# Mutations in a minibinder against a PNK FHA domain-containing protein

The target was a PNK FHA domain-containing protein from Euteleostomi.

Target sequence: MPGFELEQVDGVGGSGSPIHLPDGETVLGRGPFLGVNDKRVSRNHSILENHNGQLRLKPTHLNPCFIQTNIVASPQPLEKDQWHCLKEGDIFSLMPGKYVYRVRLKEEDQTLR

Starting binder sequence: SDDEPLTAAEIEEAQESVLIYLYSLNRSVDYLPIVPAMSNKELRRLARAFRKHLAEVSAEDDQ

In silico complex, binder last:
């Protein structure tokens, strides 16, 4: 099963350990999975769906998710309750310029050494 | 007016909050150049509105 990881890339502290995305749906938001404690991020902020090597994001909250073309581009809000396809290297965030993640595609076998 | 000085950190946090709030109301407007041009008085007003918004949506999250 191909897999995806999130690499946090926002500001100070954005280079933490990769976050593995399980197969199926994962609720993103405030909580232990992402380690986000900011009240401006909902506990049910969005859904990631990881299925058959395809990753997509559906913002599910009034406070939006954002997408940006690259790390230096301006973030743009995504529509609520609409799926947005994500590919290797895509960048999304839970706030403008904060909780910013880059998508990394990983093979089932990640022996990098 | 609400003339208390804001620190740079407080201004940045208010701008972040106001961006989220304005986009929650209307995602088709480009607020990125607008919010930095706001006065401290307007930022404080909108940040208060955002905190009220957060209190309402946080209650819904607890269901």
């Amino acid at each position: 099963m191909p897999g995806f990881e999130l690499e946090q890339v926002d500001g100070v502290g954005g280079s933490g350990s990769p976050i593995h995305l399980p197969d199926g749906e994962t609720v993103l938001g405030r909580g232990p999975f992402l380690g986000v404690n900011d009240k401006r991020v909902s506990r049910n902020h969005s859904i990631l769906e990881n299925h058959n090597g395809q990753l997509r994001l559906k913002p599910t909250h009034l406070n939006p998710c954002f997408i940006q073309t690259n790390i230096v581009a301006s973030p743009q809000p995504l529509e609520k309750d609409q799926w947005h396809c994500l590919k290797e290297g895509d960048i999304f965030s839970l706030m403008p310029g904060k909780y910013v993640y880059r998508v990394r595609l990983k093979e089932e076998d990640q022996t990098l050494r | 007016s609400d003339d208390e000085p804001l620190t740079a950190a407080e201004i940045e946090e208010a701008q972040e909050s106001v961006l989220i709030y304005l986009y929650s109301l209307n995602r088709s407007v480009d607020y990125l150049p607008i919010v930095p041009a706001m006065s401290n008085k307007e930022l404080r007003r909108l940040a208060r509105a955002f905190r009220k918004h957060l209190a309402e949506v946080s209650a819904e999250d607890d269901q």

All structures and effects on binding were computed, not measured.

1. The first variant combined I11R, E16Q, S24A and L54N. Binder Ile11 had no steady contact, Glu16 formed salt bridges with target Arg40 and Lys98, Ser24 grazed target residues 62–64, and Leu54 lay against Arg40. Predicted binding was stronger, and this became the parent sequence. Asn54 hydrogen-bonded to target Asn63 and the Lys39 backbone, Gln16 to the Pro96 backbone, and Ala24 touched Leu62. Arg11 stayed unengaged, while binder Glu13 gained a salt bridge to Arg40. The new polar contacts may have helped, though no mutation was isolated.

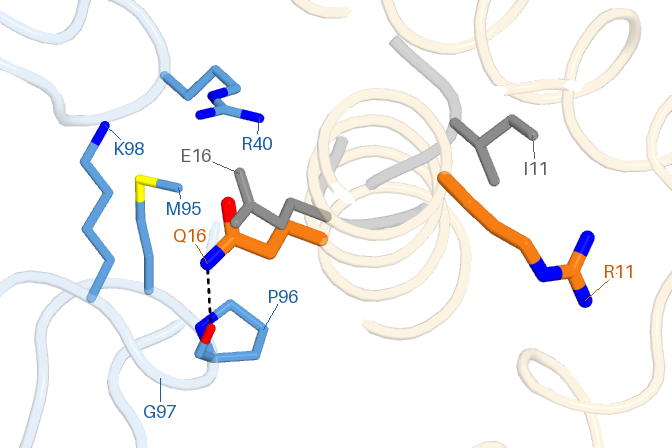
E16Q and I11R with target Arg40, Met95, Pro96 and Lys98, showing old side chains in gray, new ones in orange and target residues in blue. Dashes in these pictures mark polar contacts in a single prediction; the description keeps to bonds found in a majority of the models.

2. R27Y was paired with N54E. Binder Arg27, in the loop, hydrogen-bonded to the target backbone at Leu62 and Leu78, and Asn54, in helix 2, held Lys39 and Asn63. Predicted binding was far weaker, with no reliable pose. Tyrosine cannot reproduce arginine's spread of hydrogen-bond donors, and glutamate lacks asparagine's donor, so either could have been responsible.

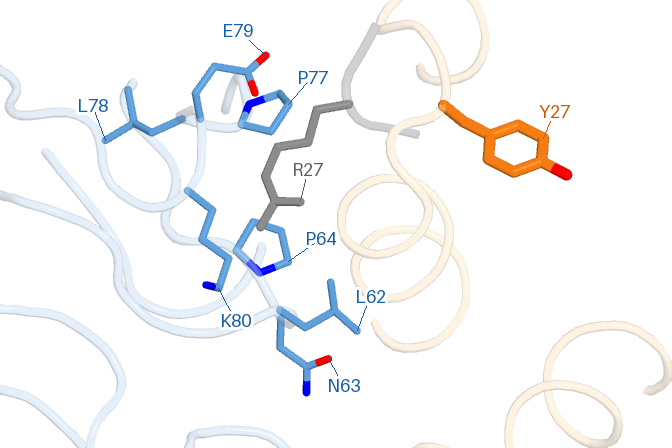
R27Y, overlaid on the parent pose, with target Leu62, Pro64, Leu78 and Glu79.

3. R27I and N54Q changed the same backbone-binding pair. The result was much weaker predicted binding and an uncertain placement. Isoleucine has no side-chain donor, and glutamine, although still an amide, may have been too long.

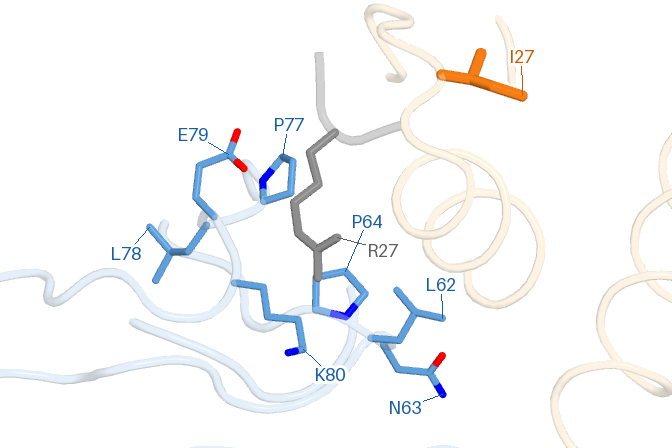
R27I, overlaid on the parent pose, with target Leu62, Pro64, Leu78 and Glu79.

4. E13D shortened the helix 1 acid paired with target Arg40, while N54Y replaced the amide bridging Lys39 and Asn63. Binding was predicted to be far weaker. Asp13 kept its predecessor's contacts, but Tyr54 merely leaned on Asn63 without the hydrogen bonds, making it the likelier cause.

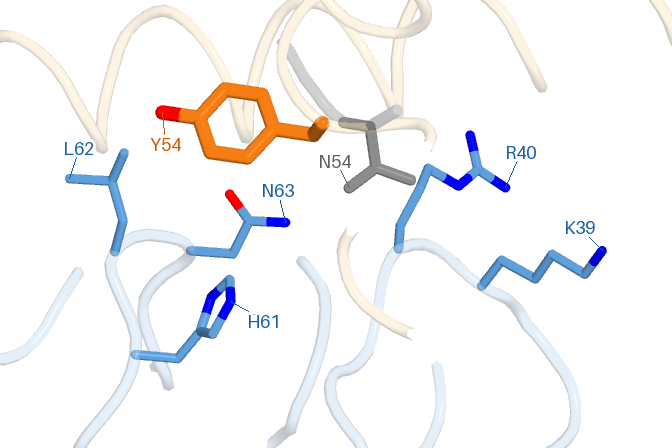
N54Y with target Lys39, Arg40 and Asn63.

5. Next came Y23Q and H53K. Binder Tyr23 rested on target Phe66 and Pro77, while His53 touched Leu62 and hydrogen-bonded to Asn63. This variant had much weaker predicted binding and could not be placed reliably. Both rings had become flexible polar chains, perhaps a poor match for these largely nonpolar partners.

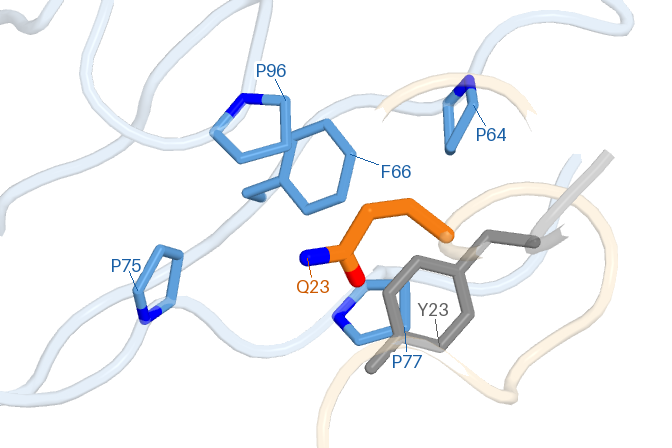
Y23Q with target Pro64, Phe66 and Pro77.

6. S17W, I20M, F50D and D62Y came together. Binder Ser17 hydrogen-bonded to target Arg40, Ile20 and Phe50 packed against it, and Asp62 paired with Arg43. Predicted binding became far weaker. Trp17 touched Arg40 without a hydrogen bond, Met20 moved toward Pro64 and Phe66, Asp50 had no steady partner, and Tyr62 only brushed Arg43. Binder Asn54 also released Lys39. Disturbed packing around Arg40 was one plausible cause among several.

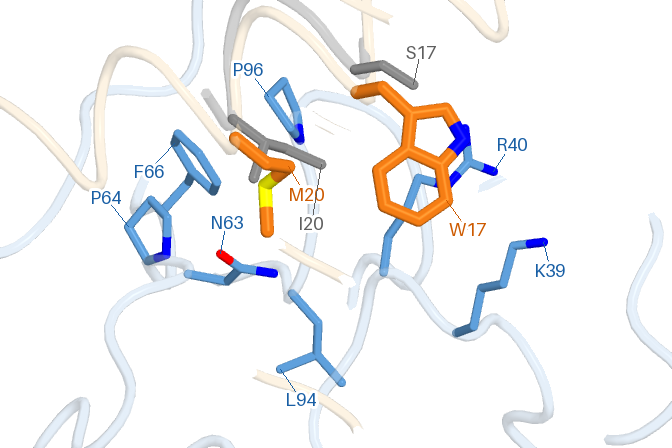
I20M and S17W with target Arg40, Asn63, Phe66 and Pro96.

7. Q16E and A24S restored two starting residues, where binder Gln16 had contacted target Met95 and Pro96, and Ala24 had touched Leu62. Predicted binding was essentially unchanged, and the parent sequence stayed. Glu16 regained its salt bridges to Arg40 and Lys98, binder Glu13 lost its own, and Ser24 made only glancing contact. The first variant's gain therefore probably came from its other mutations, more plausibly Asn54 than the unengaged Arg11.

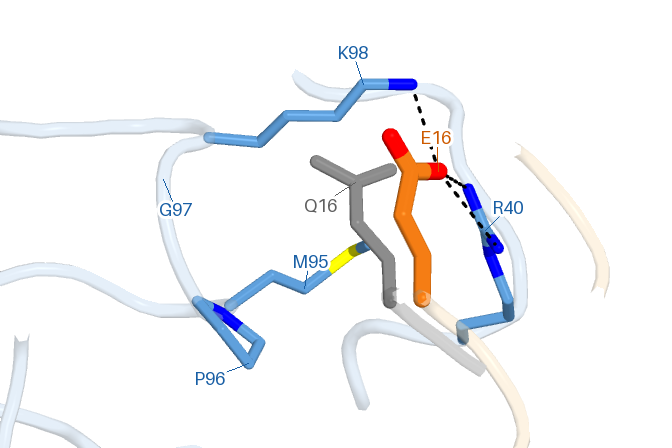
Q16E with target Arg40, Met95, Pro96 and Lys98.

8. I20W enlarged the binder residue nestled among target Arg40, Asn63, Met95 and Pro96, and N54L removed the amide bonded to Lys39 and Asn63. Much weaker binding was predicted, without a dependable pose. The starting design had bound in a defined pose with Leu54, so crowding by tryptophan was a reasonable suspect.

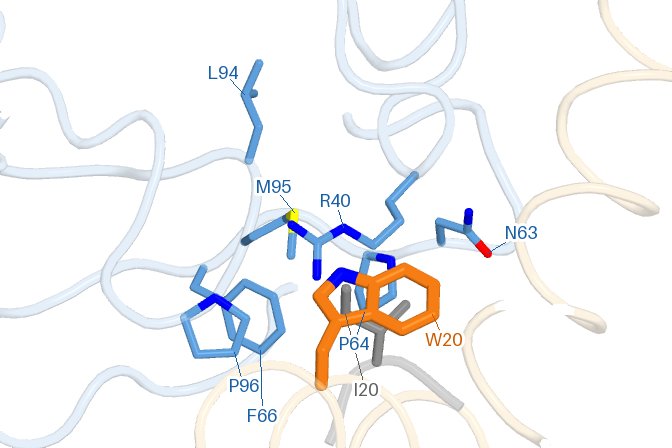
I20W with target Arg40, Asn63, Met95 and Pro96.

9. L19M and F50L altered the binder's contacts with target Pro96 and Arg40, respectively. Predicted binding was far weaker, and no pose could be trusted. Both mutations preserved hydrophobicity, so shape may have mattered, such as a flat ring's fit against arginine.

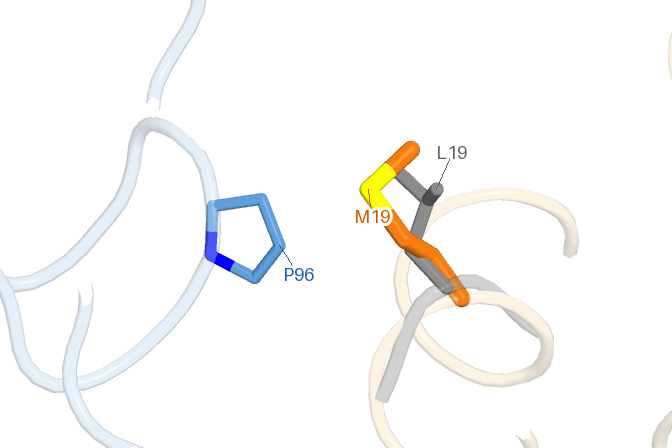
L19M with target Pro96.

10. R27M and D62G replaced the binder arginine holding the target's Leu62 and Leu78 backbone and the aspartate paired with Arg43. The prediction was much weaker binding, with the placement unresolved. Methionine offers length without donors, so, like tyrosine and isoleucine, it probably could not stand in for Arg27. The lost acid may also have contributed.

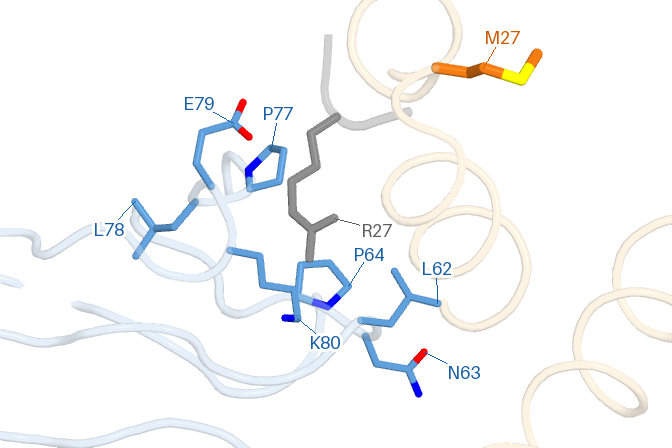
R27M, overlaid on the parent pose, with target Leu62, Pro64, Leu78 and Glu79.

11. E13D returned alongside Q16R. Binder Glu13 engaged target Arg40, and Gln16 touched Met95 and hydrogen-bonded to the Pro96 backbone. This time predicted binding was stronger, and both mutations entered the parent sequence. Asp13 preserved the Arg40 contacts, while Arg16 kept the backbone bond and lay along Met95, Pro96 and Lys98. That broader packing may have outweighed the nearby positive charge of Arg40.

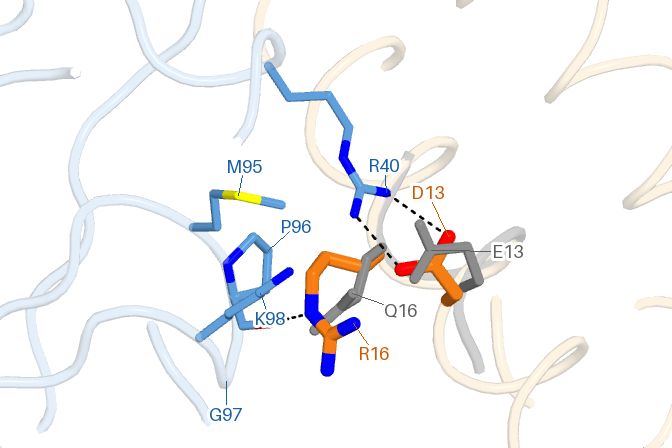
Q16R and E13D with target Arg40, Met95, Pro96 and Lys98.

12. F50L was combined with D62S. Binder Phe50 lay against target Arg40, and Asp62 now formed salt bridges with Arg30 and Arg43. Predicted binding was weaker. Neither replacement found a steady partner, the binder shifted, and its Arg27 lost hold of target Leu62, Pro64 and Leu78. Losing contacts on helix 2 apparently unsettled the loop too.

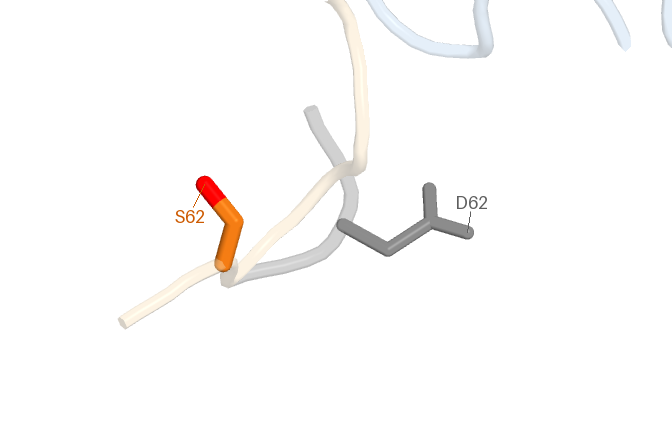
D62S, with the old binder overlaid on the new pose and no target residue near enough to draw.

13. R16K and L32Y changed the binder arginine lying along target Met95, Pro96 and Lys98 and the loop leucine touching Ser74. There was little difference in predicted binding, and neither was kept. Lys16 retained the Pro96 backbone bond and much of the packing, and Tyr32 also reached Pro75. Another long hydrogen-bond donor seemed adequate at position 16.

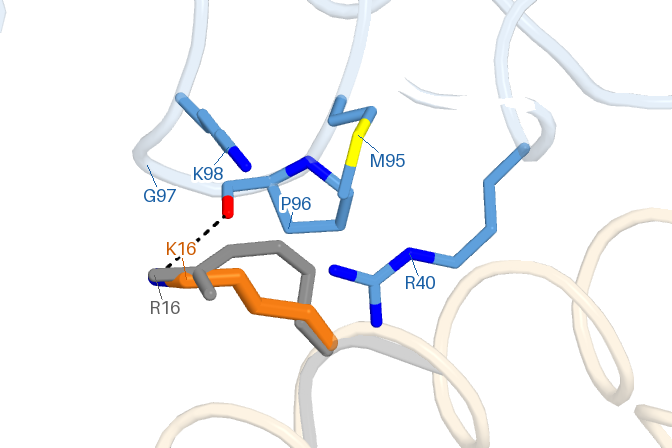
R16K with target Met95, Pro96 and Lys98.

14. F50E and S58D placed acids on helix 2, where Phe50 touched target Arg40 and Ser58 hydrogen-bonded to the Lys39 backbone. Binding was predicted to be weaker. Glu50 touched Arg40 without forming a salt bridge, and Asp58 traded the backbone bond for one with Arg30. Binder His53 lost its bond to Asn63, and Asp61 lost contacts with Ser42 and Arg43. Complementary charge apparently did not make up for the poorer fit.

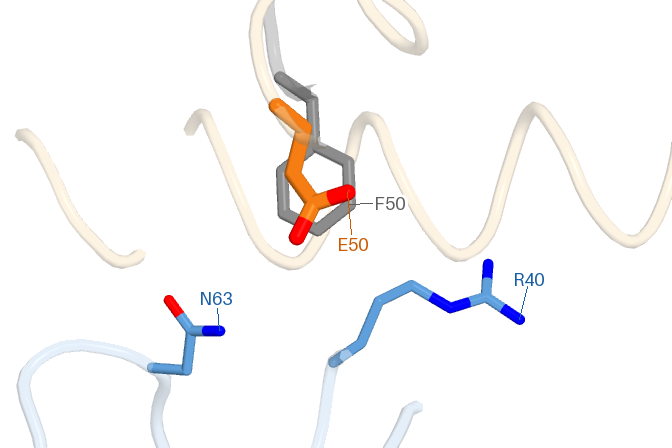
F50E with target Arg40 and Asn63.

15. R16A and L19K replaced two binder residues that rested on target Pro96. The variant showed weaker predicted binding. Lys19 still touched Pro96, but Ala16 scarcely reached it and lost the backbone bond. Contacts rearranged along helix 1, with Ile20 leaving target Arg40 and Tyr23 leaving Phe66. Alanine may have been too short, though the charge on Lys19 could also have mattered.

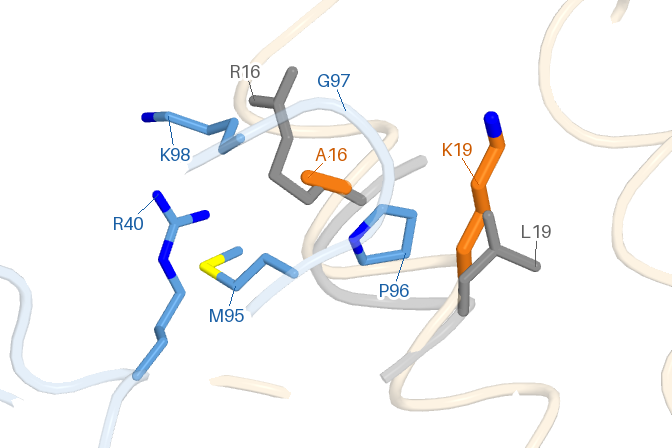
R16A and L19K with target Met95, Pro96 and Lys98.

16. L32H and S58N changed the binder residues touching target Ser74 and hydrogen-bonding to the Lys39 backbone, respectively. Stronger binding was predicted, and both were kept. His32 packed against Ser74 and Pro75 and bonded to the Pro75 backbone, while Asn58 retained Lys39 and added a bond to His61. Binder Arg27 and Val57 also gained contacts. Adding hydrogen bonds while preserving existing contacts probably explained the gain.

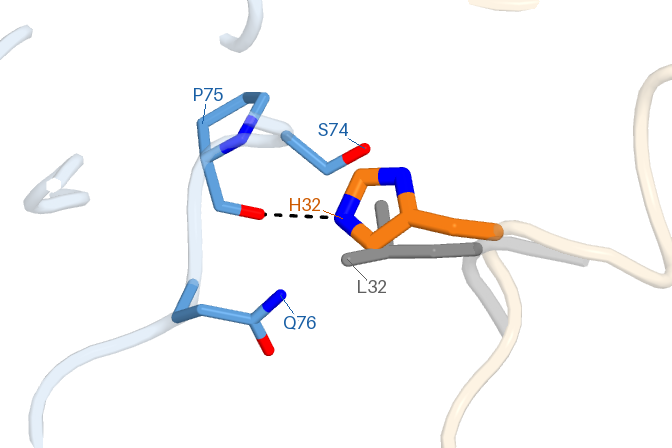
L32H with target Ser74, Pro75 and Gln76.

The best design overall carried I11R, E13D, E16R, S24A, L32H, L54N and S58N. Its predicted binding was much stronger than at the start, and its interface was modelled with confidence.

Final binder sequence: SDDEPLTAAEREDAQRSVLIYLYALNRSVDYHPIVPAMSNKELRRLARAFRKHNAEVNAEDDQ

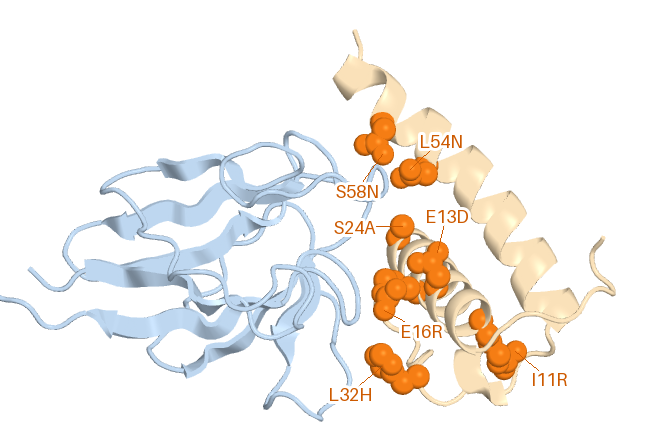
The final complex, with the target in pale blue, the binder in pale orange and side chains that differ from the start as orange spheres.

Although mutations always came in groups, the predictions favored a consistent pattern. Target Arg40 was best surrounded by an acid at binder position 13, a small hydrogen-bonding Ser17, Ile20 and aromatic Phe50. Binder Leu19 and Tyr23 covered target Pro96, Phe66 and Pro77. Position 16 accepted several long side chains, with arginine in the best design.

The predictions also favored hydrogen bonds to the target's exposed backbone, from binder Arg27 to Leu62 and Leu78, His32 to Pro75, and Asn54 and Asn58 to Lys39. Binder His53 and Asn54 held target Asn63, while acids at the end of helix 2, notably Asp61, met Arg30 and Arg43. They argued against replacing Arg27, Asn54 or Phe50, putting bulky residues at 17 or 20, removing the acid at 62, and giving up a backbone hydrogen bond just to match a nearby charge.